Student: The target is a MoaD/ThiS family protein from unclassified Spirochaetota.

Target sequence: MRREINITIKYYSGIARELGLEGYDSAKGVVLTVRAGTRLRTVLRRAGLRRLARYSYFRGGERISAWRVLKDRDEVSCLKPSGGG

Starting nanobody: QVQLVESGGGLVQPRGSLRLSCAASGFTVVYLTISWYRQAPGKEREMVSTIGNIDGRTNYSDSVKGRFTISRDNAKNTVYLHMNSLKPEDTAVYYCNARFNNQSPWGQGTQVTVSS

In silico complex, binder last:
Amino acid sequence: MRREINITIKYYSGIARELGLEGYDSAKGVVLTVRAGTRLRTVLRRAGLRRLARYSYFRGGERISAWRVLKDRDEVSCLKPSGGG
Amino acid sequence: QVQLVESGGGLVQPRGSLRLSCAASGFTVVYLTISWYRQAPGKEREMVSTIGNIDGRTNYSDSVKGRFTISRDNAKNTVYLHMNSLKPEDTAVYYCNARFNNQSPWGQGTQVTVSS
């Protein structure tokens, strides 16, 4: 059983700029290695996001909650629903 | 919240080598811009090296270029400073600093002493 998985987080709505991610490339996103069983909210908090309820999260076109357990090769999009433009 | 712990300092002879570690907790290190600074007795703290968030772009002060290398190990959530060709003037307390958003926490420092 894999102990670690690889995931990608893509930030939209100016979130990468708000986090100060100067090397961020929107085509690549942020590729991370995390333990199997890690929830999205853990990854986002360790990226410096606050008030996780203010964002929308999508995986493969499906809206998901921050409590979702991540799977290997997940690509998750993080957006602001209205005020972020 | 980000916490940083330096380690790896010690007494070393001139032309020797030493590896400093800056272990981050609370955040994934890839999101942090991490810098090493040093402060010798009676002197102001000076930047030594920086590794940028995400793409890991590196910068070095002129005094250490070619001798020191900064690197990041994402699996260990740690940034290293590899110091080679050490000189007595490298003697200092070495601090790591993370920059992200509106915070800039510092580690406690680790002493490097290069015997004269």

Tutor: Every structure and outcome here is a model's prediction, not a laboratory measurement.

Student: Numbering sequentially along each chain, what does Asn53His do in the binder's CDR2?

Tutor: The mutant is far less likely to bind, by the model. Asn53 hydrogen-bonds to the backbone of target loop residues Gly20 and Glu22 and rests against Leu21. With histidine, no reliable placement emerges. Its ring probably cannot reproduce the small amide's bonding geometry.

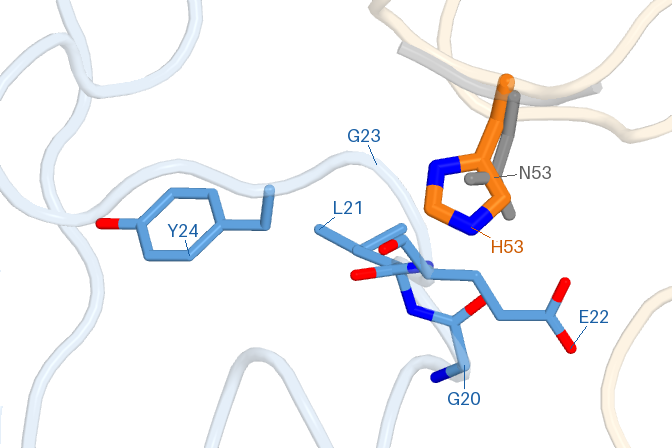
Asn53His overlaid on the earlier pose near target Gly20 to Tyr24, with the old side chain gray, the new one orange and target residues blue. Dashes in these pictures mark polar contacts in a single prediction; some don't hold up in repeat predictions, and the text doesn't count them.

Student: What about Phe27Ser and Val30Ala in CDR1, with Asn101Gly in CDR3?

Tutor: That is inferior by the score. Phe27 lies against target Arg46, Ala47 and Gly48, at a helix end; serine instead hydrogen-bonds to Arg46's backbone. The other changes trim faint contacts. Binder Phe100 gains contact with Ala47, but Thr28 loses its backbone bond to Arg46, which may contribute to the decline.

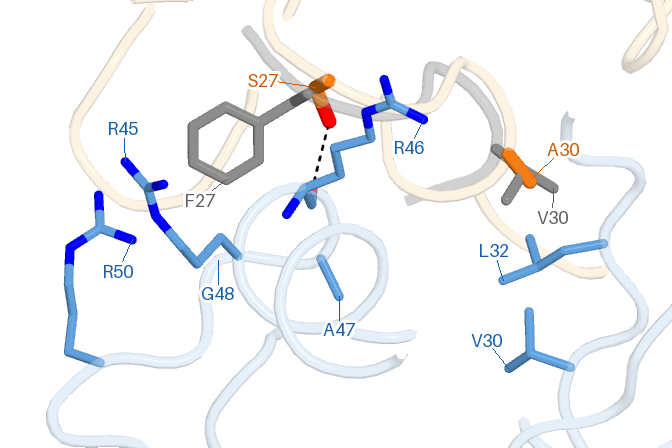
Phe27Ser and Val30Ala beside target Val30, Leu32 and Arg45 to Gly48.

Student: And Phe100Leu alone, in CDR3?

Tutor: By the score it is superior, and it becomes the template. The pose shifts, but neither side chain touches the target consistently, so the contacts don't explain the gain.

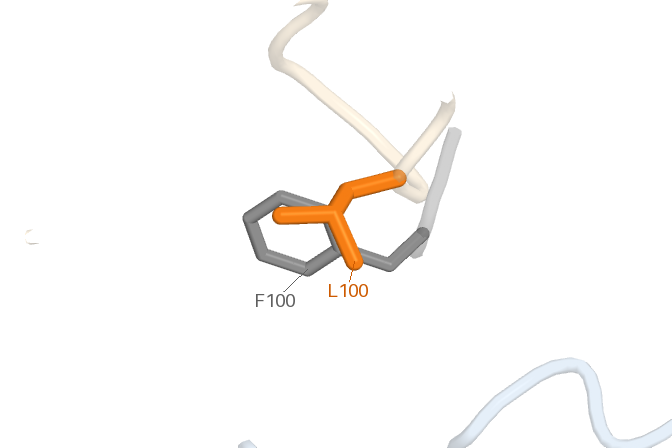
Phe100Leu, with no target residue close enough to draw.

Student: How do Thr28Arg and Thr33Val in CDR1 fare with Asn101Ser?

Tutor: They make binding much less likely, by the model, and leave the pose uncertain. In the template, Thr28 nestles against target Arg46, bonded backbone to backbone, while Thr33 grazes Glu22 and Asn101 grazes Glu18 and Leu19. An arginine beside Arg46 could be repelled, though no change is isolated.

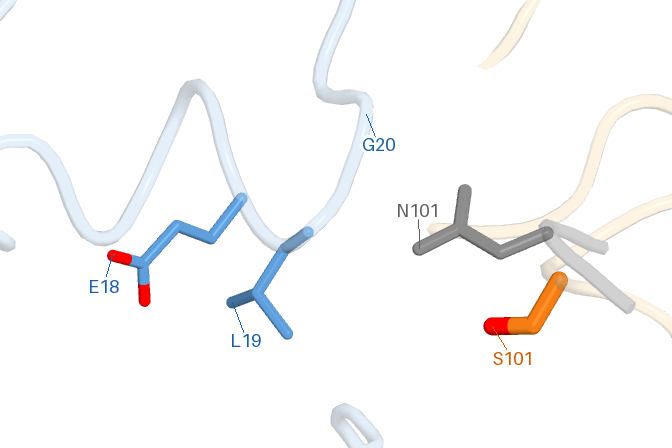
Asn101Ser overlaid on the earlier pose near target Glu18, Leu19 and Gly20.

Student: Suppose we combine Phe27Pro, Tyr31Gly and, in CDR3, Arg99Lys?

Tutor: The result is far inferior by the score, with no dependable docking. Tyr31, in CDR1, hydrogen-bonds to target Tyr11 and sits against it, Leu21, Val30, Leu32 and Ala47. Glycine would leave that largely hydrophobic patch bare, and proline removes Phe27's ring too. Arg99 has no stable contact to lose.

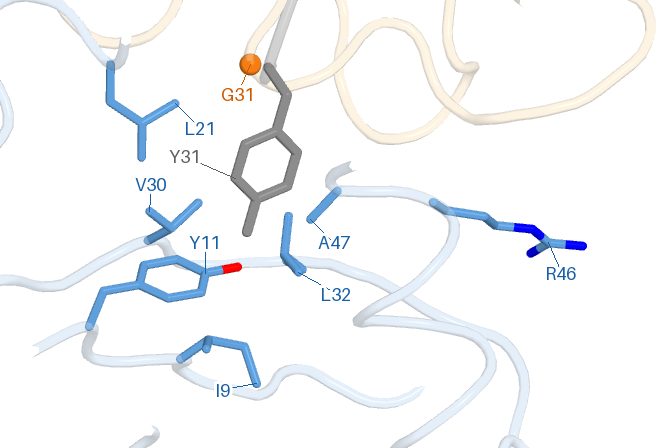
Tyr31Gly overlaid on the earlier pose among target Tyr11, Leu21, Val30, Leu32 and Ala47.

Student: What of Tyr31Met and Thr33Arg, plus Gly52Tyr in CDR2?

Tutor: Again the model finds binding far less likely and cannot settle on a placement. Methionine is hydrophobic but lacks tyrosine's ring and hydroxyl. Thr33 and Gly52 only brush target Glu22, so their larger replacements might also crowd the interface.

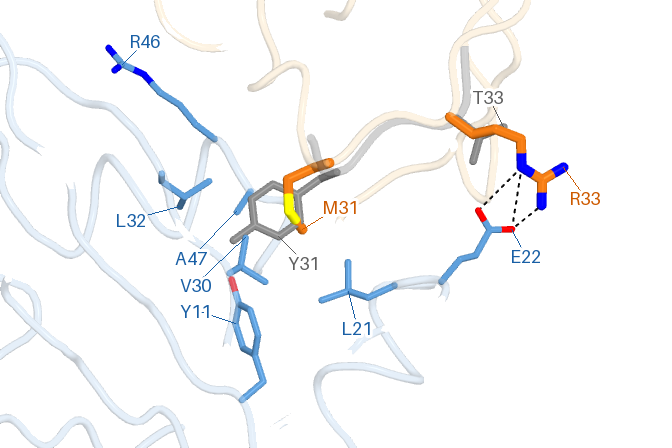
Tyr31Met and Thr33Arg near target Tyr11, Leu21, Glu22 and Val30.

Student: Next, Gly26Ala and Phe27Val in CDR1, with Ile54Met in CDR2?

Tutor: This mutant is more likely to bind, by the model, and all three changes enter the template. Ala26 lightly touches target Arg45 as well as Arg46, while Val27 keeps only a glancing contact with Arg46. Met54 covers Leu21 and Val30, as isoleucine does. The pose shifts and binder Thr28 gains another hydrogen bond to Arg46, which may outweigh losing the ring.

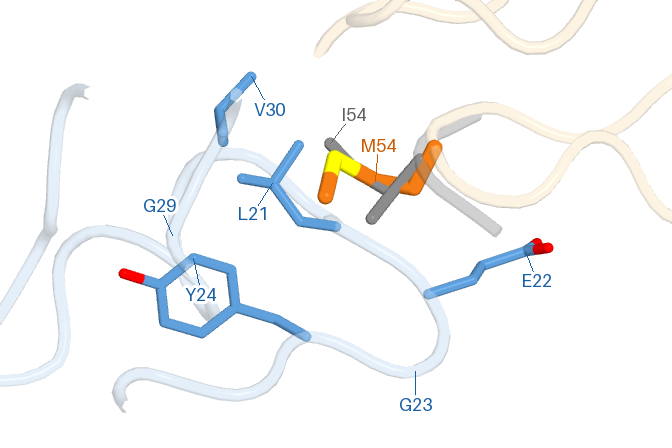
Ile54Met beside target Leu21, Glu22, Gly23 and Val30.

Student: How about Tyr31Pro, Thr33Arg and Asn53Leu?

Tutor: By the score, that is greatly inferior, and no trustworthy pose appears. Proline cannot supply Tyr31's bond to target Tyr11, nor can leucine's side chain bond to the Gly20 and Glu22 backbone. Either loss might suffice, and the effect of Arg33 cannot be separated.

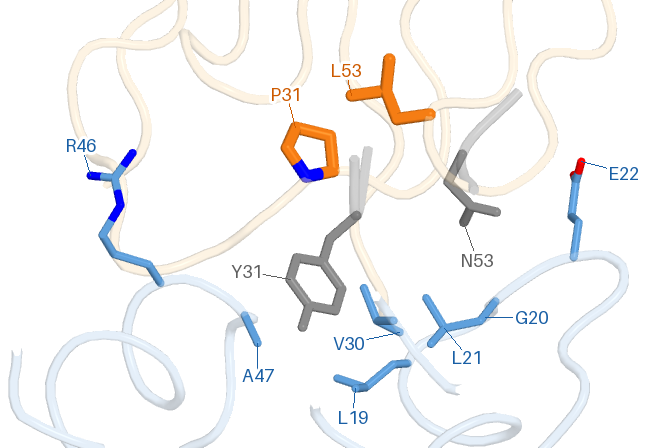
Tyr31Pro and Asn53Leu overlaid on the earlier pose near target Leu19 to Glu22, Val30 and Ala47.

Student: And Ala26Arg, Val30Ser and Tyr31Phe, all in CDR1?

Tutor: Binding becomes much less likely, by the model, with the placement unresolved. Phenylalanine keeps the ring but lacks the hydroxyl for bonding to target Tyr11. Meanwhile, Arg26 brings positive charge toward target Arg45 and Arg46, and Ser30 puts a polar group near target Val30 and Leu32. Any of these could hurt.

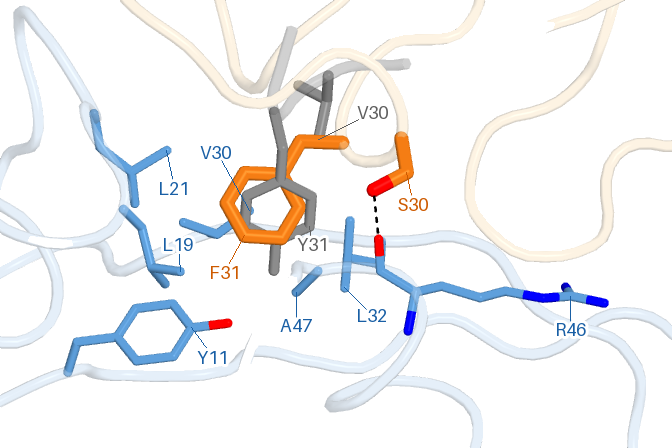
Tyr31Phe and Val30Ser near target Tyr11, Leu21, Val30 and Leu32.

Student: What if Tyr31Phe comes with Thr33Val and Met54Phe?

Tutor: That mutant is also far inferior by the score and has no convincing pose. The missing hydroxyl is a recurring suspect. However, a rigid ring might fit target Leu21 and Val30 less well than flexible Met54, and Val33 removes a polar group near Glu22.

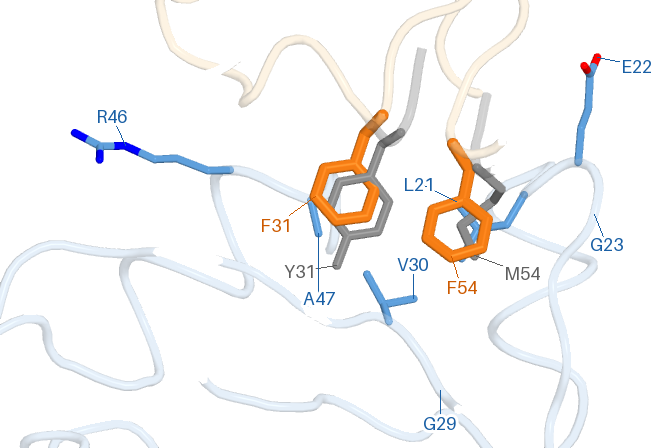
Tyr31Phe and Met54Phe near target Leu21, Glu22, Val30 and Ala47.

Student: What happens with Ala26Val, Gly52Phe and Asn53Leu?

Tutor: The model rates it far less likely to bind and gives no firm placement. Ala26 and Gly52 make only faint contacts. Given the histidine result, I suspect the loss of Asn53's bonds to the target loop, though the added bulk could matter.

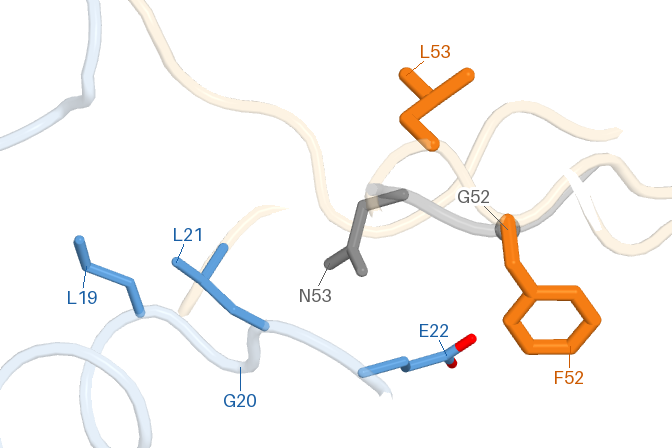
Asn53Leu and Gly52Phe overlaid on the earlier pose beside target Leu19 to Glu22.

Student: And Ile34Val by itself, in CDR1?

Tutor: It is about level by the score, so the template keeps isoleucine. Neither residue has a lasting target contact, and trimming one carbon appears to be tolerated.

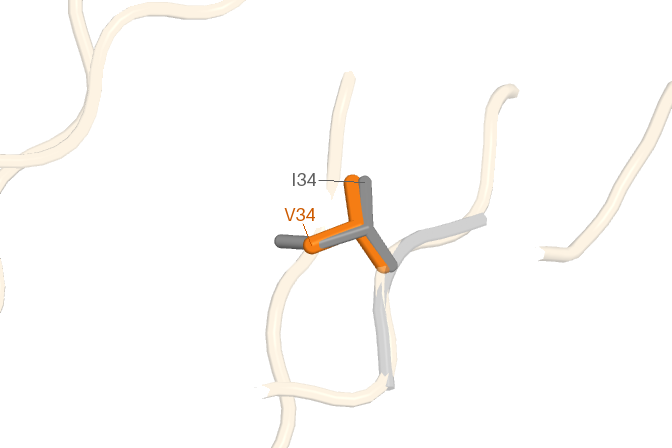
Ile34Val, with no target residue near enough to show.

Student: What does Asn53Lys do alone?

Tutor: It is far inferior by the score. Lysine lies along target Gly20 and Leu21 and bonds to Leu19's backbone, replacing asparagine's bonds to Gly20 and Glu22. Binder Tyr31 also loses contact with target Val30. Hydrogen bonding alone seems insufficient here; length and geometry probably matter.

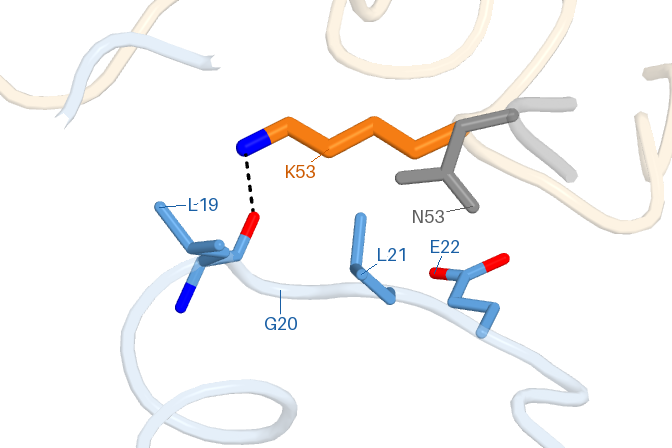
Asn53Lys beside target Leu19, Gly20, Leu21 and Glu22.

Student: Then Ala26Thr, Val27Ala and Asn53Arg?

Tutor: Together they are much less likely to bind, by the model. Like lysine, arginine bonds to target Leu19's backbone in place of Gly20 and Glu22. Thr26 skims Arg46, and Ala27's backbone bonds to it. Binder Asp55 gains a backbone bond to Glu22 and Leu100 meets Gly48, but these apparently cannot compensate.

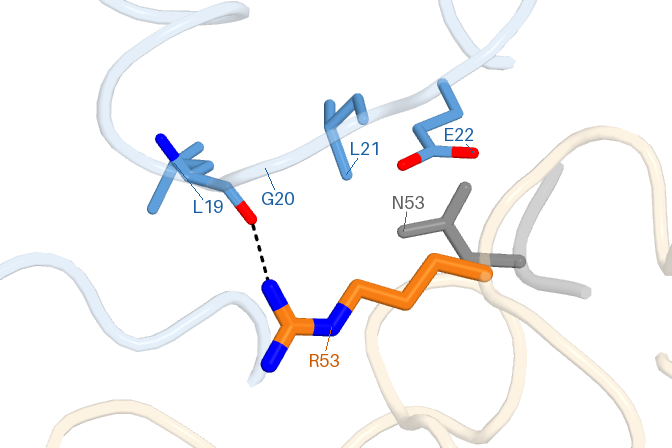
Asn53Arg beside target Leu19 to Glu22.

Student: What about Ala26Tyr, Val27Tyr and Gly52Leu?

Tutor: This one is superior by the score and becomes the template. Tyr26 still only grazes target Arg45 and Arg46, but Tyr27 sets a ring against Ala47 and Gly48. Leu52 presses against Glu22, as do binder Asn53, which leaves Leu21, and Asp55. Binder Arg57 gains a salt bridge to Glu22. Fuller coverage of both patches plausibly helps, though no single change can take the credit.

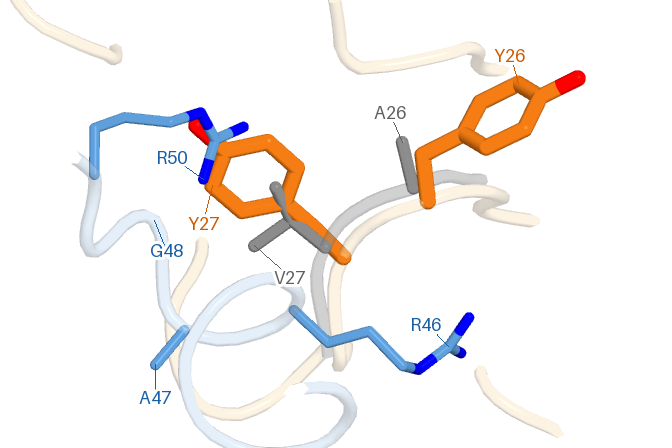
Val27Tyr and Ala26Tyr near target Arg46, Ala47, Gly48 and Arg50.

Student: And Tyr27Met and Thr28Pro, with Arg57Leu in CDR2?

Tutor: The mutant is less likely to bind, by the model, and docks differently. Met27 moves to target Leu21 and Gly23, Pro28 to Leu21, and Leu57 to Glu4. Thr28's bonds to Arg46 and the Glu22 salt bridge disappear. Proline has no backbone NH and leucine no charge, which may explain why the earlier pose is lost.

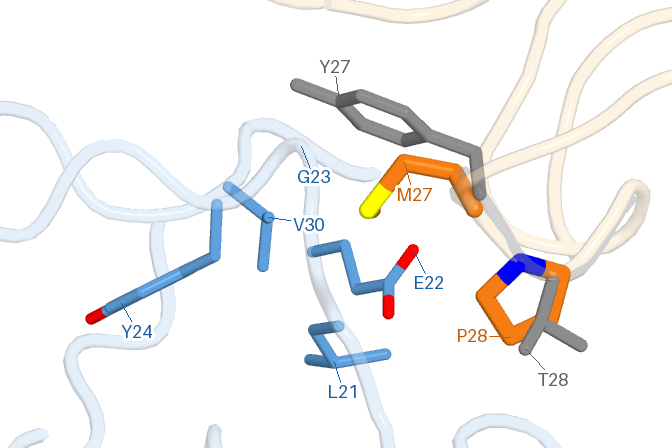
Tyr27Met and Thr28Pro near target Leu21 to Tyr24 and Val30, with the old binder overlaid on the new pose.

Student: Which design comes out best overall?

Tutor: The one carrying Gly26Tyr, Phe27Tyr, Gly52Leu, Ile54Met and Phe100Leu relative to the start. It is far superior to the starting design by the score, with a confidently predicted interface.

Its sequence is: QVQLVESGGGLVQPRGSLRLSCAASYYTVVYLTISWYRQAPGKEREMVSTILNMDGRTNYSDSVKGRFTISRDNAKNTVYLHMNSLKPEDTAVYYCNARLNNQSPWGQGTQVTVSS

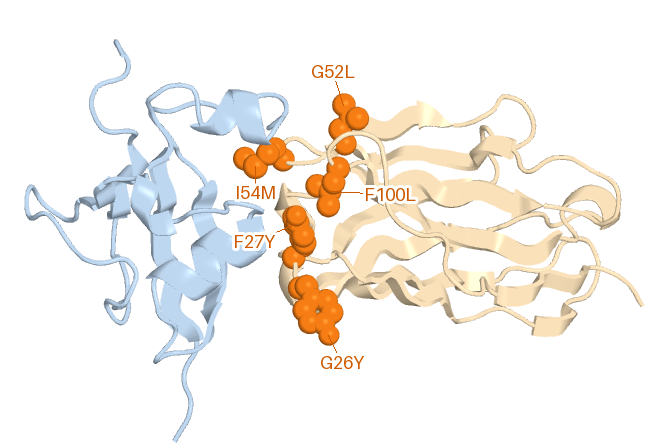
The whole final complex, with the target pale blue, the binder pale orange and side chains that differ from the start as orange spheres.

Student: So what does this target want from a binder?

Tutor: The predictions favor an interface carried by CDR1 and CDR2. Keep the short amide of binder Asn53 for the target's Gly20 and Glu22 backbone. Keep binder Tyr31 for the hydrophobic patch and its bond to target Tyr11; every mutant replacing it fares far worse, although each has other changes too.

Around these, they favor binder Thr28 bonding to target Arg46, and a hydrophobic side chain such as methionine at 54 over target Leu21 and Val30. Binder Leu52 and positively charged Arg57 suit target Glu22. An aromatic at 27 can cover target Ala47 and Gly48, though a ring is not essential. Leucine is preferred to phenylalanine at 100, for reasons the contacts don't reveal.

Avoid histidine or long basic side chains at binder position 53. On weaker evidence, from combined changes, be wary of leucine there, proline at 28, aromatics at 52, and arginine at 26 or 28, next to the target's own arginines.